Mutations where a nanobody meets an LprI-like domain

The target here is the lysozyme inhibitor LprI-like N-terminal domain-containing protein from Enterobacterales, possibly one domain of a longer chain. The binder is a nanobody, a single antibody domain of 117 residues that reaches its target mostly through three loops, CDR1, CDR2 and CDR3. Both chains are numbered sequentially from their first residue, so the nanobody numbers don't follow an antibody scheme.

Target sequence: MKLFSVLSFFIILISASDKDKKNTNEIIEKCMNIKYSPDVIDCMMKKEKETKKAYNKEFEAYLKSELNQDEISRDKESFTKLAREAKEGWDLYSENECLAEAASYEKNNDGYNATYNICLIEKNTQRINYYKEHKH

Starting nanobody: QVQLVESGGGLVQSGDSLRLSCTASGRNSFILEMGWYRQAPGKRRELVADIILRSSTNYADSVKGRFTISRDNTKDTVYLQMNSLKPEDTAVYYCNAVFLSDRKRYWGKGTQVTVSS

Predicted starting complex, target first:
């Protein structure tokens, strides 16, 4: 009984960062079969655009779900303002972090562009999962 | 757990050719970049050539037209064909790779290339 509980506990300790990286890898893997490197970059840019749209849509769904909570008293105006400011902060953080990661390559190099887009897809996916996990 | 194993170095004469190879292991992930850096005594490590994704190649100006990088993705192996070698090419050559899964750069232990006049 106790030994099985300990083993289950250790299995549950998989971090959210590991899940987000796995999700990103799954999204990108289809692009990796393309032989011509500029077409791989175009595929990654398309995936970034798609995940950005999903991220923005999930934010609005999160906001709507939280504002429609009849059973929980809430300052809806303050929540909306702070939630949008947090989203703006995330967008700025994501852009700067991903540009910094890509800067190990020369600008417009395929390594720069691949690194930048993979990083943004990861950030978009991470925030989608955050909104899904924090809906009430 | 990631290992990069270089081979093909040695002592040759000016004008000779060598082919370096490097095999990456220890991670089941697509490799975004493989490449070669070199370091001569008293100098900084410098890029020689890399191949990014499947076909985007970059070369140092000093080796363009003499060196060719290629990659076999089925074996996670990169090759450097070095033609018309010069004494200035004498260095330790380091293989490196960047994996999709973590976007970190990993290094081999290096292989010595010595070109005598």
């Amino acid at each position: 009984m106790k030994l099985f509980s300990v083993l289950s506990f250790f299995i549950i300790l998989i971090s959210a960062s590991d899940k987000d990286k796995k999700n990103t890898n799954e999204i990108i893997e289809k692009c990796m079969n393309i032989k011509y490197s500029p077409d791989v970059i175009d595929c990654m840019m398309k995936k970034e655009k798609e995940t950005k749209k999903a991220y923005n849509k999930e934010f609005e769904a999160y906001l709507k779900s939280e504002l429609n909570q009849d059973e929980i008293s809430r300052d809806k105006e303050s929540f909306t303002k702070l939630a949008r400011e947090a989203k703006e902060g995330w967008d700025l953080y994501s852009e700067n972090e991903c540009l910094a990661e890509a800067a190990s390559y020369e600008k417009n190099n395929d390594g720069y562009n691949a690194t930048y887009n993979i990083c943004l897809i990861e950030k978009n996916t991470q925030r989608i999962n955050y909104y899904k996990e924090h809906k009430h | 757990q990631v290992q990069l194993v270089e081979s093909g170095g040695g002592l040759v004469q000016s004008g000779d050719s060598l082919r370096l190879s490097c095999t990456a292991s220890g991670r089941n992930s697509f490799i975004l970049e493989m490449g070669w850096y070199r370091q001569a005594p008293g100098k900084r490590r410098e890029l020689v050539a890399d191949i990014i994704l499947r076909s985007s190649t970059n070369y140092a100006d000093s080796v363009k037209g003499r060196f060719t990088i290629s990659r076999d993705n089925t074996k996670d192996t990169v090759y450097l064909q070095m033609n018309s070698l010069k004494p200035e090419d004498t260095a330790v050559y380091y293989c490196n790779a960047v994996f999709l899964s973590d976007r970190k750069r990993y290094w081999g232990k290096g292989t010595q290339v010595t070109v005598s006049s």

In the starting model, CDR2 does much of the work. The binder's I52, L53, R54, S55 and S56 run along a stretch of target from M32 to I41, with S37 as a hub of hydrogen bonds, and also reach D110 and G111. L53 sits among M32, S37, V40 and I41. In CDR1, F30 and L32 lie against the target's M32, and E33 hydrogen-bonds to Y105. In CDR3, L100 rests on I28 and I118, while R103 forms salt bridges with E101 and E122.

Everything below, structures and effects alike, is a computed prediction that no experiment has checked. Each mutant is compared with the parent sequence, meaning the best design up to that point, and most carry two mutations at once, so their effects are hard to separate.

We begin with R54Q + V98I. In the parent sequence, the R54 side chain in CDR2 hydrogen-bonds to the backbone of the target's M32 and lies along K35. V98, in CDR3, only grazes Y105. The R54Q + V98I variant's predicted grip on the target is no tighter or looser than before, so the parent sequence stays. Q54 keeps both of arginine's contacts, and its backbone now bonds to S37, though L32 loses its contacts with M32 and I118. Glutamine is polar but uncharged, so a positive charge at position 54 is probably not essential.

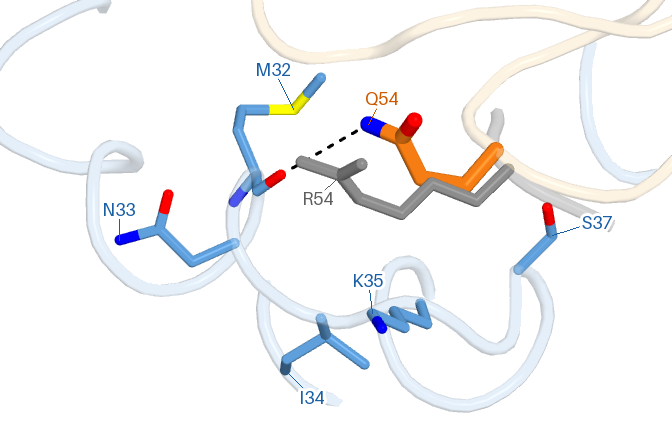
R54Q in close-up, with the old side chain in gray, the new one in orange and target residues M32, N33, I34, K35 and S37 in blue. These views use one predicted model apiece and draw its polar contacts as dashes; the text follows the consensus of the predictions, so the two can differ.

The next mutant carries S56R + S101I. S56 is a small residue that bonds to S37 through both its backbone and its side chain, and its side chain also bonds to D110. S101, in CDR3, lies loosely near the target's K21 and N25. With S56R + S101I applied, binding to the target is presumably reduced, and the parent sequence is kept. R56 forms a salt bridge with D110, but the side-chain hydrogen bonds of the old serine are gone, and S55 loses one of its own bonds to S37. Arginine is far bulkier than serine, so the new salt bridge may not repay what its size disturbs. I101 sits much as S101 did.

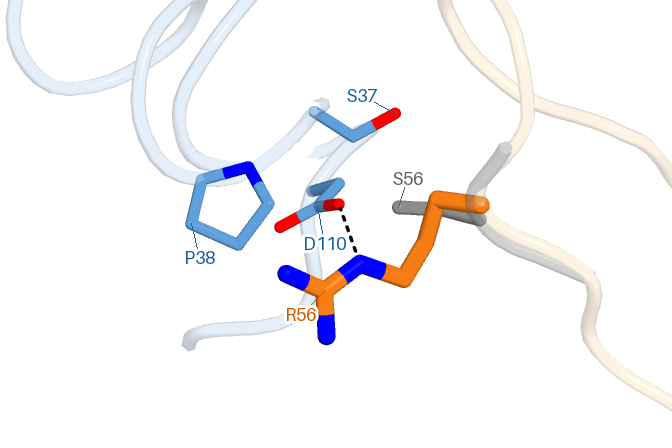
S56R in close-up, with target residues S37, P38 and D110.

S55M + S101R returns to CDR3's position 101 and moves one step along CDR2. S55 is rich in hydrogen bonds: its side chain bonds to S37 and to the backbone of K35 and S37, and its own backbone bonds to S37 as well. Modeling suggests that, upon S55M + S101R, the binder loses affinity for the target, so the parent sequence doesn't change. M55 gives up all of those bonds and rests against Y36 instead, while R101 finds no lasting contact. Methionine's side chain is nonpolar and a poor stand-in for serine's hydroxyl, which probably contributes.

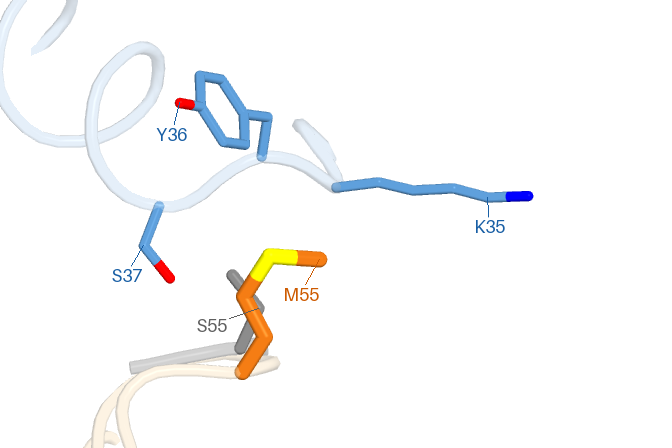
S55M in close-up, with target residues K35, Y36 and S37.

I52T + R105F comes next. I52 sits mid-CDR2, its backbone bonded to S37 and its greasy side chain against Y105, D110 and G111. R105, late in CDR3, has only a light touch on Y105. The I52T + R105F variant's predicted grip on the target is much looser than before, and the parent sequence stands. The model no longer settles on a reliable way for the two proteins to dock, so there are no new contacts to read. Threonine is smaller and more polar than isoleucine, and the lost greasy surface is a likely factor, but R105F may matter too.

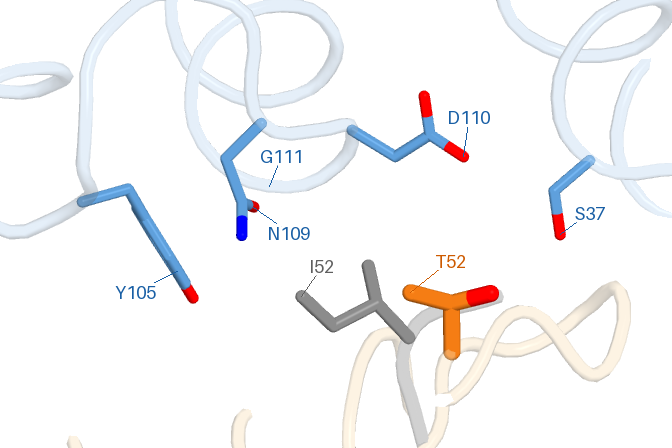
I52T laid onto the parent sequence's pose, with target residues S37, Y105, N109, D110 and G111.

F30D + R54K tests both ends of the contact with M32. F30, in CDR1, lies against that methionine, while R54 bonds to its backbone and covers K35. With F30D + R54K applied, binding to the target is presumably maintained, neither better nor worse, and the parent sequence remains. D30 still rests on M32. K54 keeps arginine's hydrogen bond and its contact with K35, touches M32 as well, and adds a backbone bond to S37. Against that, S55 loses its bond to the backbone of K35. Lysine is long and positively charged like arginine, which probably explains why it can stand in.

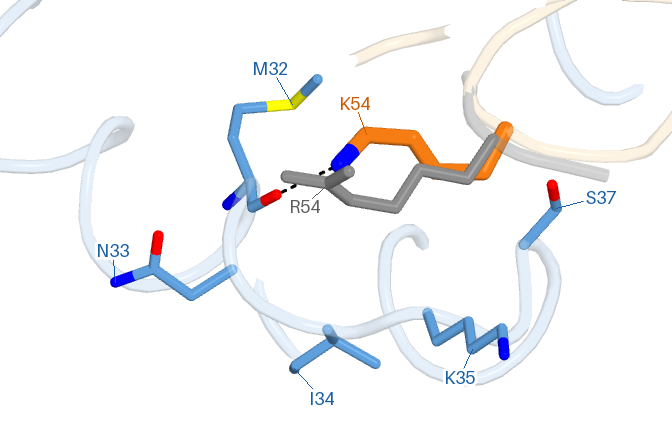
R54K in close-up, with target residues M32, N33, I34, K35 and S37.

S55Y + S101H puts aromatic rings at two positions already seen. S55 again starts with its hydrogen bonds to S37 and the backbone of K35, and S101 with its loose position near K21 and N25. Modeling suggests that, upon S55Y + S101H, the binder retains its affinity for the target, with no real gain, so the parent sequence is unchanged. Yet Y55 makes only slight contact with S37, L53 no longer touches S37, and R54 leaves K35. F30 does pick up E29, but the contacts don't really explain why so much can be lost at no predicted cost.

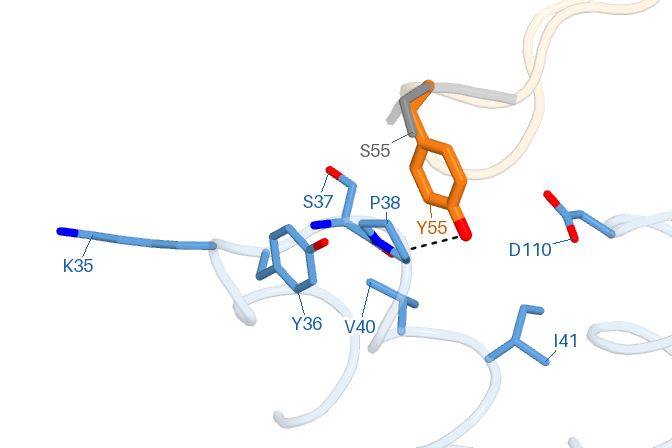
S55Y in close-up, with target residues K35, Y36, S37, P38, V40, I41 and D110.

L53H + S56T changes two central CDR2 residues. L53 fills the space between M32, S37, V40 and I41, and S56 holds S37 and D110 through hydrogen bonds. The L53H + S56T variant's predicted grip on the target is much looser than before, and the parent sequence carries on. No trustworthy docked arrangement comes out of the model, so the fate of each contact is unknown. Histidine is more polar than leucine and suits a mostly greasy surface less well, a plausible reason, though the extra bulk of threonine can't be ruled out.

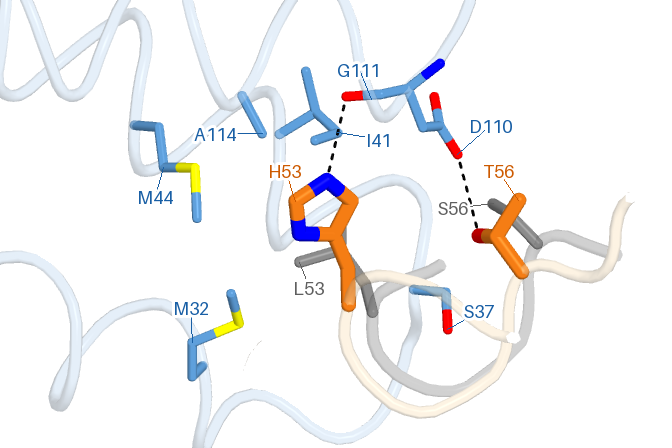
L53H and S56T in close-up, with target residues M32, S37, I41, M44, D110, G111 and A114.

S56G + R105N strips position 56 down to its backbone. S56 bonds to S37 and D110 with its side chain and to S37 with its backbone; R105 lightly touches Y105. With S56G + R105N applied, binding to the target is presumably reduced, and by a large margin, so the parent sequence is retained. Once more the model gives no dependable pose. Glycine has no side chain to make the serine's hydrogen bonds, and that loss probably hurts, although R105N shares the suspicion.

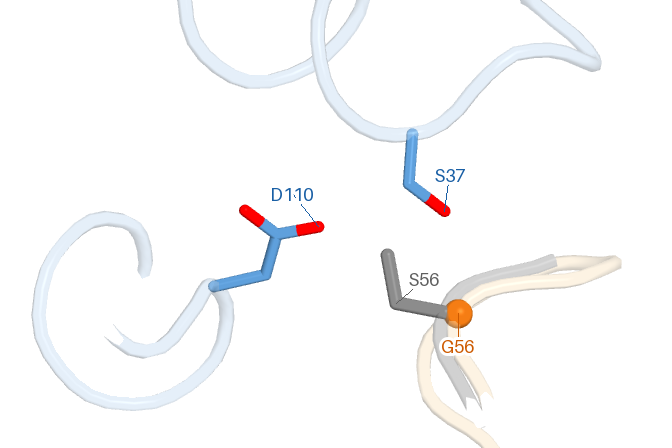
S56G laid onto the parent sequence's pose, with target residues S37 and D110.

S55D + N58Y brings a negative charge to position 55 and an aromatic ring to the end of CDR2. S55 has its familiar bonds to S37 and the backbone of K35, and N58 only brushes N109. Modeling suggests that, upon S55D + N58Y, the binder gains affinity for the target, and this mutant becomes the new parent sequence. D55 keeps its bonds to S37, gives up the one to K35, and gains contact with Y36. Nearby, R54 now also bonds to the backbone of I34, and L53 reaches A114. Y58 has no steady contact here. Aspartate is small and a capable hydrogen-bonding partner, so it probably replaces serine well, but the pair was tested together.

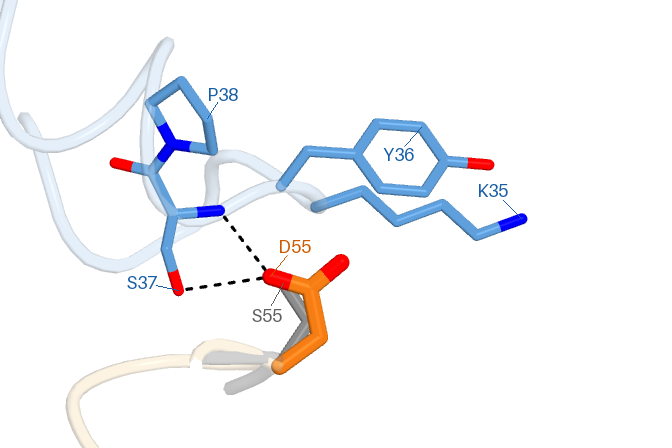
S55D in close-up, with target residues K35, Y36, S37 and P38.

I52R + R103H is built on that new parent sequence. I52 still bonds to S37 through its backbone and lies against Y105, D110 and G111. R103, in CDR3, makes salt bridges with the target's E101 and E122 and rests on I118. The I52R + R103H variant's predicted grip on the target is much looser than before, so D55 and Y58 are carried forward without it. The docked pose is no longer reliable. Histidine is usually mostly neutral and a weaker partner for two glutamates, while arginine is a poor replacement for greasy isoleucine; either could be to blame.

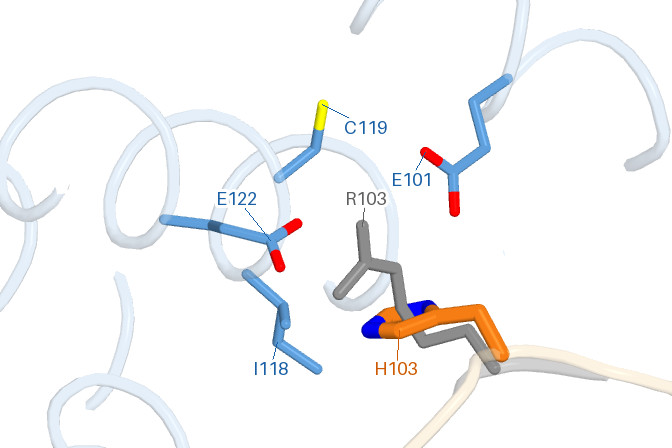
R103H laid onto the parent sequence's pose, with target residues E101, I118, C119 and E122.

L53Q + R103Q revisits two contacts. L53 now lies against S37, V40, I41 and A114, and R103 has the same salt bridges to E101 and E122. With L53Q + R103Q applied, binding to the target is presumably reduced, again heavily, and the parent sequence stays put. The model offers no confident arrangement to inspect. Glutamine is polar but carries no charge, so it would serve poorly both in a greasy pocket and opposite two acids. The pair can't say which loss weighs more.

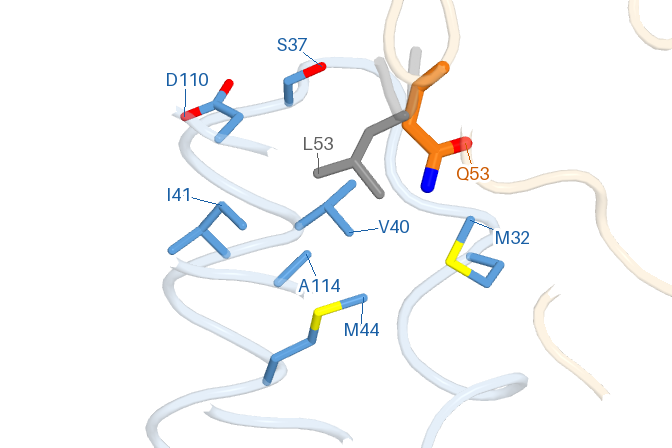
L53Q laid onto the parent sequence's pose, with target residues M32, S37, V40, I41, M44, D110 and A114.

R54F + S56N alters the two neighbors of D55. R54's side chain bonds to the backbone of M32 and I34 and covers K35, and its backbone bonds to S37. S56 bonds to S37 and D110. Modeling suggests that, upon R54F + S56N, the binder loses affinity for the target, leaving the parent sequence as it was. F54 covers K35 and V40 and keeps the backbone bond, but N56 only rests on D110. The whole pose shifts, and D55 leaves Y36. Phenylalanine's side chain can't make arginine's hydrogen bonds, which is one likely cause.

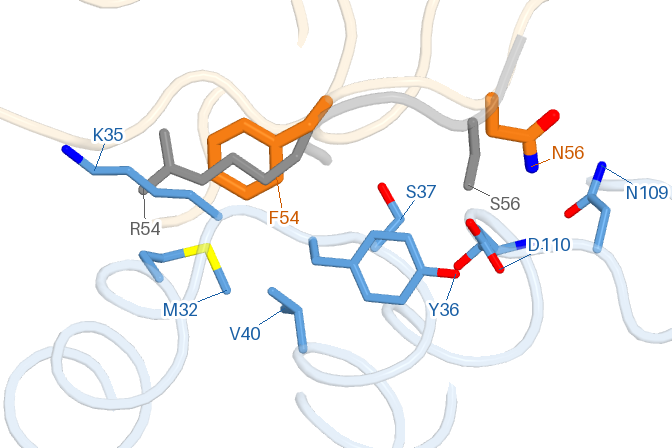
R54F and S56N in close-up, with target residues M32, K35, Y36, S37, V40, N109 and D110.

F30V + E33A trims two CDR1 side chains. F30 lies against E29 and M32, while E33 hydrogen-bonds to Y105 and rests on it. The F30V + E33A variant's predicted grip on the target is tighter than before, and it becomes the parent sequence. V30 keeps M32 but leaves E29, and A33 scarcely meets Y105. The gains appear elsewhere: L53 regains M32, and Y58 now lies against D110 and hydrogen-bonds to it. Smaller CDR1 side chains may let the binder settle into a pose that suits Y58 better, though the contacts can't prove it.

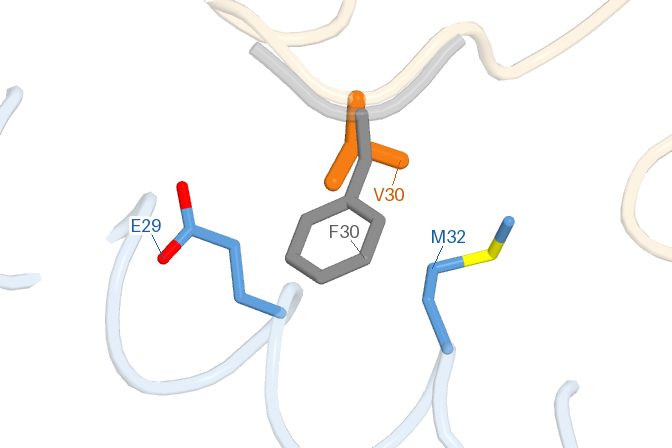
F30V in close-up, with target residues E29 and M32.

L53V + Y58D then tests two contacts of this improved parent sequence. L53 touches M32, S37, V40, I41 and A114, and Y58 lies against N109 and D110, with hydrogen bonds to D110's side chain and backbone. With L53V + Y58D applied, binding to the target is presumably reduced, so the parent sequence is kept. V53 is shorter and loses I41 and A114, though it touches D110. D58 loses tyrosine's contacts and ends up close to the target's E106, where two negative charges should repel each other, a likely part of the cost.

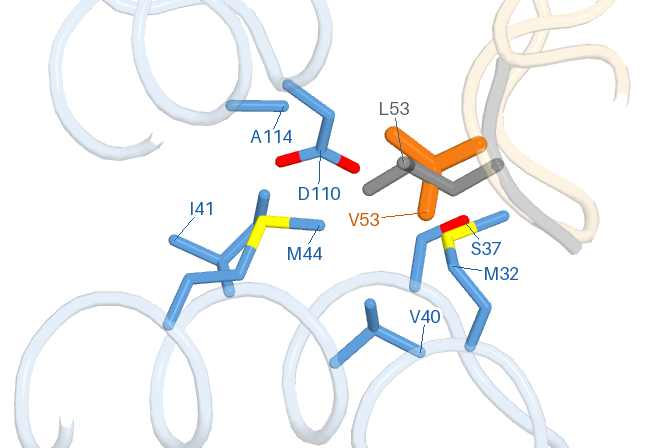
L53V in close-up, with target residues M32, S37, V40, I41, M44, D110 and A114.

I31M + Y58T tries position 58 another way. I31, in CDR1, barely reaches M32, and Y58 has its contacts with N109 and D110. Modeling suggests that, upon I31M + Y58T, the binder loses affinity for the target, and the parent sequence is again retained. M31 behaves much like I31, but T58 has no steady contact with the target, and R105 drops a hydrogen bond to Y105. Threonine is much smaller than tyrosine and has no ring, so it probably can't cover the same surface.

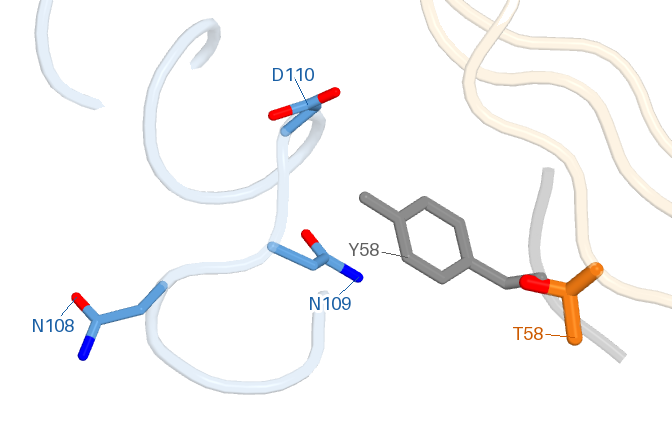
Y58T in close-up, with target residues N108, N109 and D110.

The best design overall is therefore the F30V + E33A mutant, which also carries S55D and N58Y. Its binding is predicted to be far better than that of the starting nanobody, and its modelled interface is a confident one.

Best design: QVQLVESGGGLVQSGDSLRLSCTASGRNSVILAMGWYRQAPGKRRELVADIILRDSTYYADSVKGRFTISRDNTKDTVYLQMNSLKPEDTAVYYCNAVFLSDRKRYWGKGTQVTVSS

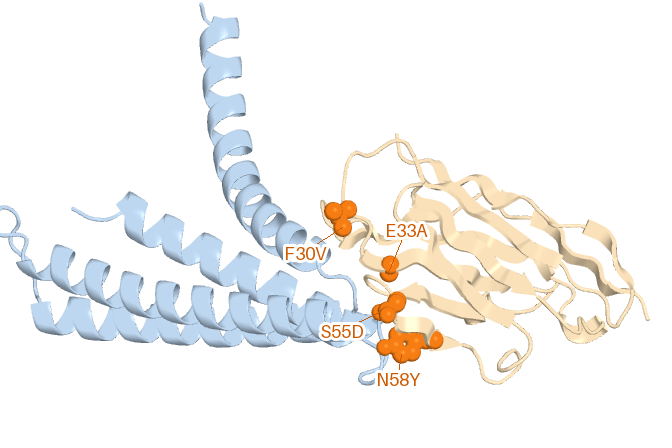
The whole complex of the final design, with the target in pale blue, the binder in pale orange and the side chains that differ from the start as orange spheres.

What does this target want from a binder? The predictions favor a CDR2 that lies along M32 to I41 and reaches D110. Position 53 should be greasy and leucine-sized: histidine, glutamine and even valine all came with losses. Position 52 seems to want isoleucine, since threonine and arginine both came with collapse. Position 56 favors serine, small and able to hydrogen-bond, as arginine, threonine, glycine and asparagine all came with weaker predictions. Every one of these changes had a partner, so the lessons are consistent rather than proven.

At position 55, aspartate belongs to a winning pair, serine is workable and methionine looks poor, while tyrosine's neutral result warns against too strict a rule. Position 54 accepts arginine, lysine or glutamine, all long and polar, and phenylalanine looks less suitable. Position 58 favors tyrosine once it can reach N109 and D110; a negative charge there risks meeting E106.

In CDR3, keeping arginine at 103, opposite E101 and E122, looks wise, although both replacements were tested beside other risky changes. R105 also deserves caution for the same reason. CDR1 is more forgiving: position 30 tolerates different side chains that still touch M32, and losing E33's bond to Y105 did no visible harm in its pair. Above all, the predictions advise against putting polar groups where L53 and I52 sit, or giving up the small, hydrogen-bonding side chain at 56.